# Reshaping a minibinder against human S100-A7

The starting design is a 64-residue minibinder whose four helices lie against a largely helical surface of human S100-A7. Every structure and binding outcome here is computed, not measured.

Target sequence: SNTQAERSIIGMIDMFHKYTRRDDKIEKPSLLTMMKENFPNFLSACDKKGTNYLADVFEKKDKNEDKKIDFSEFLSLLGDIATDYHKQSHGAAPCSGGSQ

Starting design: SFDIEELLKNPEIKEFAARAIKLYEDAVKSGDSDEELKKLLAPLGPNLQNFFMAVFEEYKKKNS

Predicted complex (target, then binder):
Amino acid sequence: SNTQAERSIIGMIDMFHKYTRRDDKIEKPSLLTMMKENFPNFLSACDKKGTNYLADVFEKKDKNEDKKIDFSEFLSLLGDIATDYHKQSHGAAPCSGGSQ
Amino acid sequence: SFDIEELLKNPEIKEFAARAIKLYEDAVKSGDSDEELKKLLAPLGPNLQNFFMAVFEEYKKKNS
């Protein structure tokens, strides 16, 4: 009964909820686990470049300054990764900054 | 097309759709085809890939 777009949103919500605590937010250790399970190649490329990507993510995405990532911040992170892949497809080094 | 309109009622999804549109606009400037865009999004998983592609299609319909 759901369109492809609705199924995609439900899937992203399900992915987010795999890593949240009762307050519906992702804590730093769980974000590391999420990145290792879902984006291992991206994370490895950042580590290979000497970038501590997850430390930077928490500082940039924690808009509420509560040391946790909400659903909006989670989606913003996914968008950053997508942007990084687009930049790579045009010659940028991996993990070169995708938040633009 | 009705799917996108329903999705845009949620502000978090609306903001994320705006992010997808920005990526599409950059990709058009870079000369990427829809097939090239779909391929580069595949490593993000089918949910993210399918969502972005659906937003791209609706954006094109509104701007054609």

Binder residues I13, F16 and F51 cover a nonpolar patch formed by target I9, M12 and L75, while binder L44 nestles among target F39, I81, A82 and Y85. Among the polar contacts, binder R19 forms a salt bridge with target D80, and binder D32 hydrogen-bonds to target H86 and H90. Each variant is made from the template, meaning the best design so far.

## 1. Positions 43 and 47

With P to N at position 43 and N to D at position 47, the variant is predicted to bind far worse. In the template, P43 rests against target Y85, and N47 against target S8 and G11. The variant has no reliable placement, so its contacts cannot explain the loss.

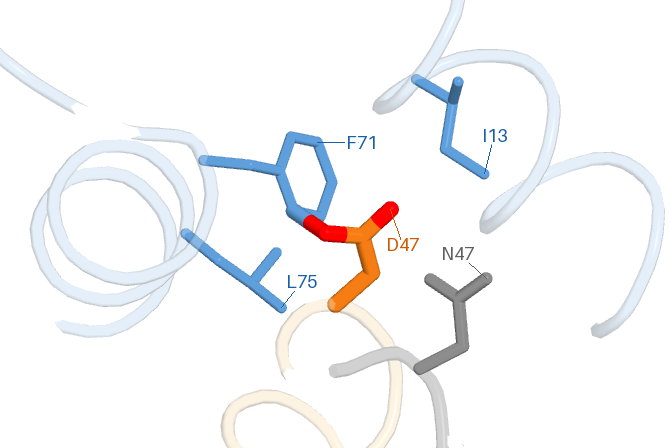
N to D at position 47 near target I13, F71 and L75, with the old binder overlaid on the new pose, the old side chain gray, the new orange and target residues blue. Throughout, dashed lines are the polar contacts of just the one model drawn; a bond that most other predictions lack is treated as absent in the text.

## 2. Positions 3, 23 and 47

Combining D to N at position 3, L to Q at position 23 and N to L at position 47 makes predicted binding far worse. Binder D3 originally grazes target T3, and binder L23 leans on target H86. The new pose is too uncertain to interpret, and no single substitution can be blamed.

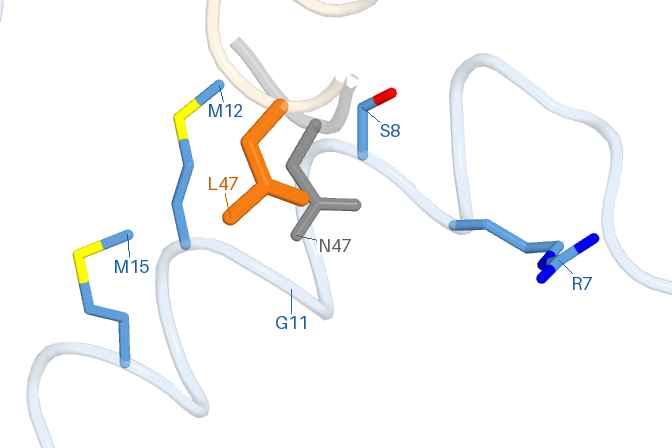
N to L at position 47, with target R7, S8, G11, M12 and M15.

## 3. Positions 32 and 47

D to L at position 32, together with N to D at position 47, is predicted to bind far worse. Leucine cannot make the hydrogen bonds that loop residue D32 offers target H86 and H90. That may contribute, but the pose is unreliable and two things change at once. The starting design remains the template.

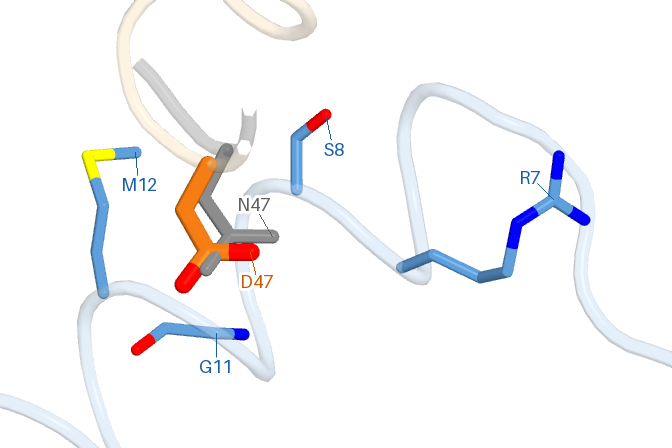
N to D at position 47, with target R7, S8, G11 and M12.

## 4. Position 30

The variant with S to Q at position 30 is predicted to bind better. Serine, on helix 2, already touches target H90. Glutamine keeps that contact and adds a hydrogen bond, probably because its longer side chain reaches the ring. Binder L23 also gains contact with target A82. This becomes the template.

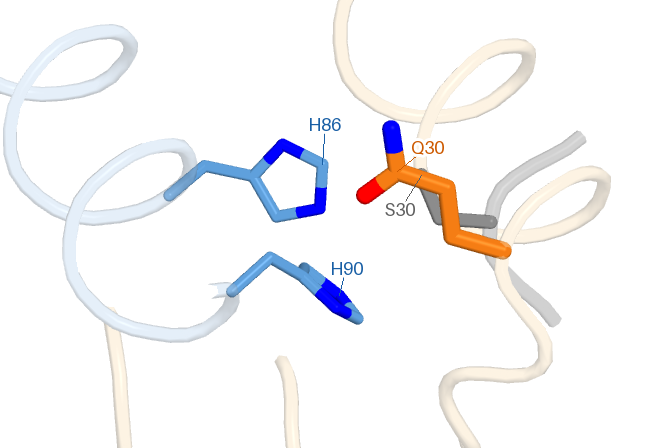
S to Q at position 30, with target H86 and H90.

## 5. Position 47

On its own, N to D at position 47 leaves predicted binding about the same. This helix 4 residue keeps target G11 but loses target S8, while binder L48 picks up target M12. Aspartate seems tolerable in this template, but it is not carried forward.

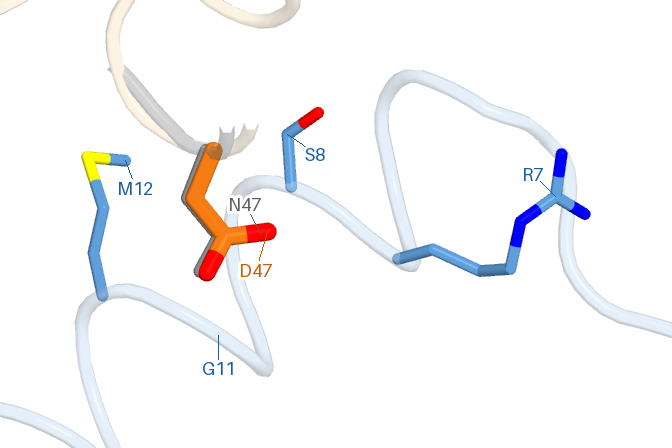
N to D at position 47, beside target R7, S8, G11 and M12.

## 6. Position 26

D to L at position 26 makes little difference to predicted binding. Aspartate only brushes target H86 from helix 2, whereas leucine settles against it. However, binder L23 and F52 both lose target A82, which may offset the gain. The template stays.

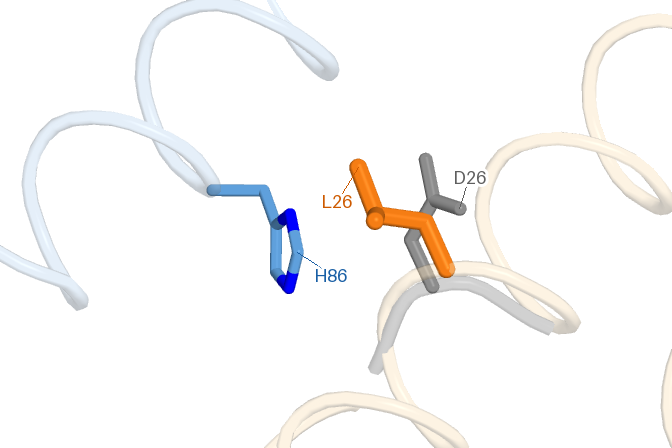
D to L at position 26, with target H86.

## 7. Position 26

With D to Q at position 26, the design is predicted to bind about as well as the template. Glutamine also reaches target H86, but binder L23 loses that histidine and binder Q30 loses its hydrogen bond to target H90. Both replacements seem merely to trade contacts, and D26 stays.

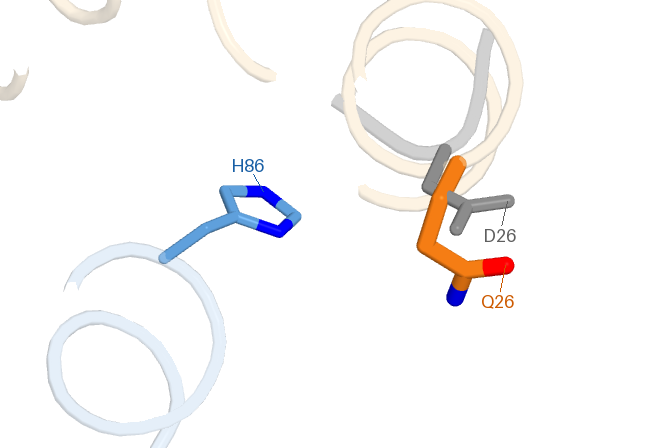
D to Q at position 26, with target H86.

## 8. Positions 43 and 47

P to N at position 43 and N to D at position 47, now on the Q30 template, are predicted to bind far worse. Proline only skims target Y85 beforehand, and the variant cannot be placed with confidence. Because D47 alone is neutral, adding N43 appears harmful in its company, for reasons the contacts do not reveal.

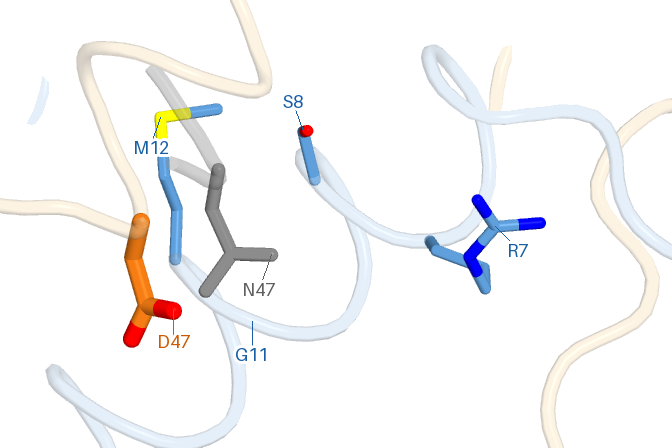
N to D at position 47, near target R7, S8, G11 and M12.

## 9. Positions 40, 43 and 48

L to M at position 40, P to T at position 43 and L to F at position 48 together worsen predicted binding. On helix 3, methionine keeps leucine's contacts with target Y85 and H86, and threonine stays as peripheral as proline. Phenylalanine retains target L78 and adds target A82, while binder L7 loses target A5 and E6. Extra bulk may shift the binder, though no substitution is isolated. None is kept.

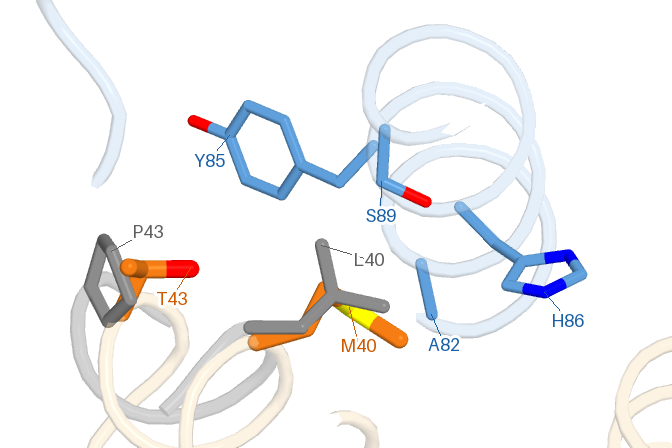
L to M at position 40 and P to T at position 43, with target A82, Y85, H86 and S89.

## 10. Position 13

After I to L at position 13, the design is predicted to bind worse. This helix 2 side chain switches from target I9 to target F71. Binder L7 loses target A5 and E6, and binder F16 loses target L78. Moving a side-chain branch apparently disturbs packing in this template, which stays unchanged.

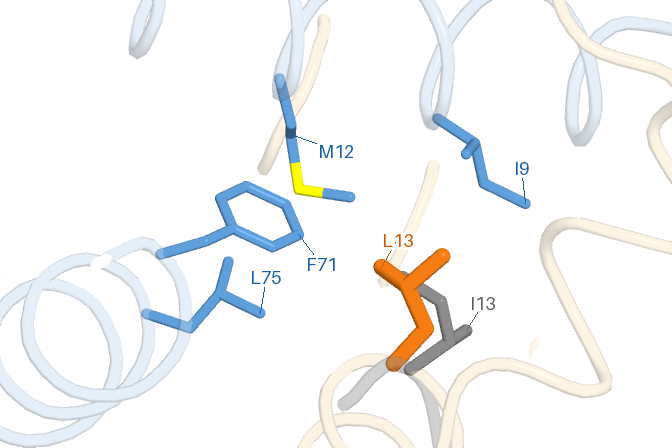
I to L at position 13, with target I9, M12, F71 and L75.

## 11. Positions 7, 26 and 51

L to N at position 7, D to T at position 26 and F to I at position 51 give far worse predicted binding. In the template, L7 covers target A5 and E6, and F51 covers target I9 and M12. Making one polar and the other smaller plausibly weakens nonpolar packing, but there is no dependable pose to confirm this.

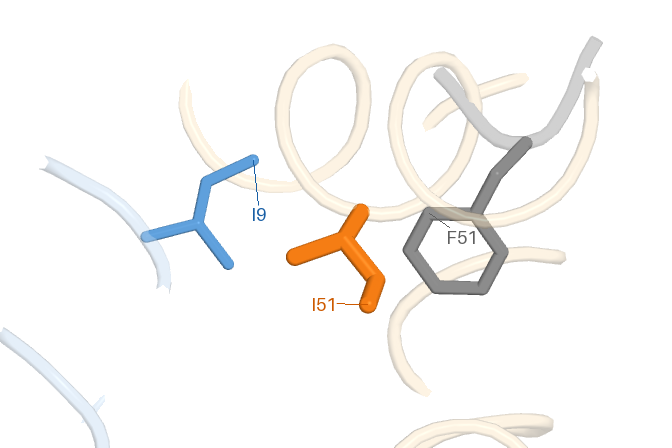
F to I at position 51 near target I9, with the old binder overlaid on the new pose.

## 12. Position 3

The substitution D to I at position 3 is predicted to worsen binding. The loop aspartate touches target T3, while isoleucine finds no lasting partner. Nearby, binder L7 leaves target A5 and E6 for target I13, suggesting that helix 1 shifts. The template still carries only the Q30 change.

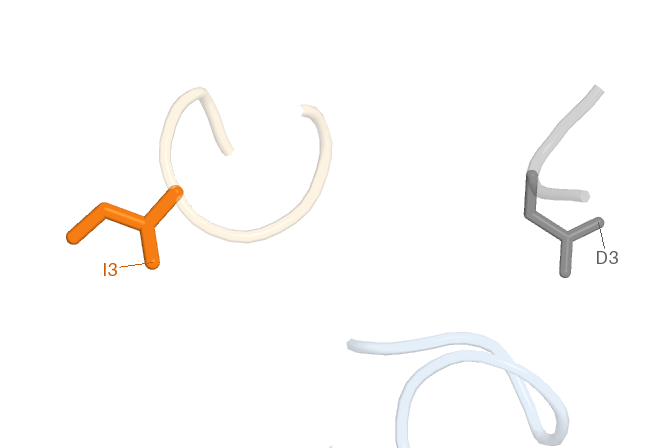
D to I at position 3, with the old binder overlaid on the new pose and no target residue near enough to draw.

## 13. Positions 13, 22 and 43

Together, I to L at position 13, K to R at position 22 and P to N at position 43 are predicted to bind slightly better. Arginine hydrogen-bonds to the backbone of target Q100, which lysine scarcely reaches. Asparagine sits more firmly against target Y85, and leucine again trades target I9 for F71.

Since L13 alone is unfavorable, the benefit presumably comes from R22, N43 or the combination. All three enter the template.

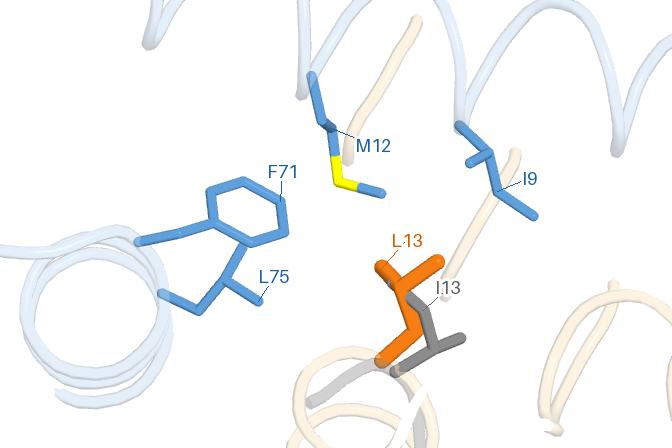
I to L at position 13, beside target I9, M12, F71 and L75.

## 14. Positions 36 and 48

E to D at position 36 with L to V at position 48 yields slightly better predicted binding. Position 36, on helix 3, makes no consistent target contact either way. The smaller valine keeps target M12 but gives up target L78. Elsewhere, binder L44 regains target F39, and binder R19 meets target S99. The contacts do not show which substitution helps, and both join the template.

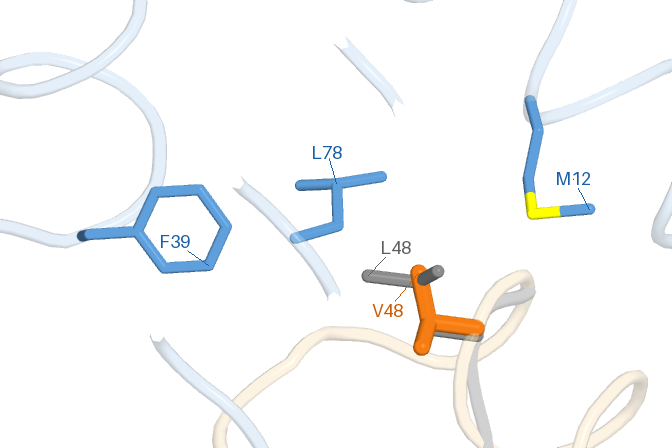
L to V at position 48, with target M12, F39 and L78.

## 15. Position 19

With R to K at position 19, the variant is predicted to bind worse. Lysine preserves the salt bridge to target D80 but loses the hydrogen bonds to target T83 and the backbones of target G79 and G98. Binder R22 also loses its bond to target Q100. Charge alone seems insufficient: arginine's branched end can engage several partners at once. The template keeps R19.

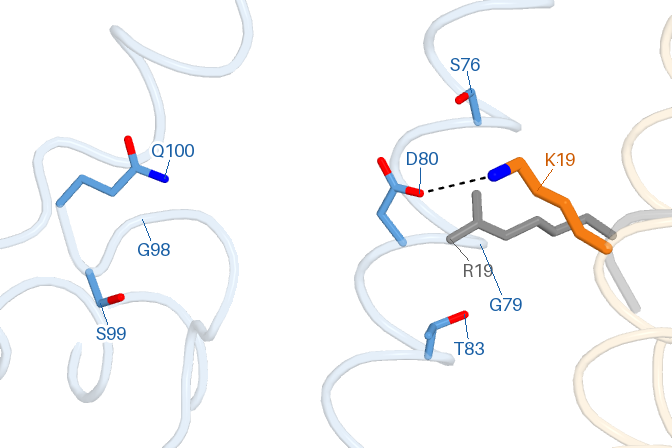
R to K at position 19, with target S76, G79, D80, T83, G98, S99 and Q100.

## The final design and what the target favors

The best design is variant 14, which carries L13, R22, Q30, D36, N43 and V48. It has a confidently modelled interface and is predicted to bind far better than the start.

Final design: SFDIEELLKNPELKEFAARAIRLYEDAVKQGDSDEDLKKLLANLGPNVQNFFMAVFEEYKKKNS

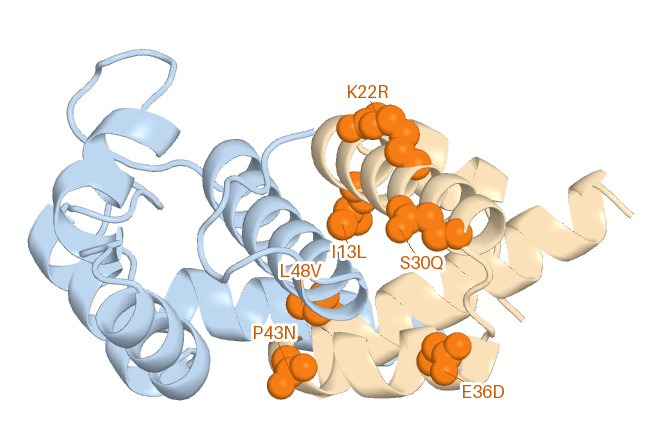
The final complex, with the target pale blue, the binder pale orange and side chains that differ from the start as orange spheres.

The predictions favor nonpolar side chains at binder positions 13, 16, 48 and 51 over the target surface around I9 and M12, with leucines at 40 and 44 beside target Y85. The clearest polar preferences are arginine at 19, for the network around target D80, and glutamine at 30, for target H90. Binder D32 also appears worth keeping for its bonds to target H86 and H90. Binder L13, R22, N43, D36 and V48 are supported only in combination.

The predictions argue against lysine at 19, isoleucine at 3, leucine at 13 without its accompanying changes, and N43 paired with D47. More tentatively, they discourage enlarging position 48, shrinking position 51 or making position 7 polar.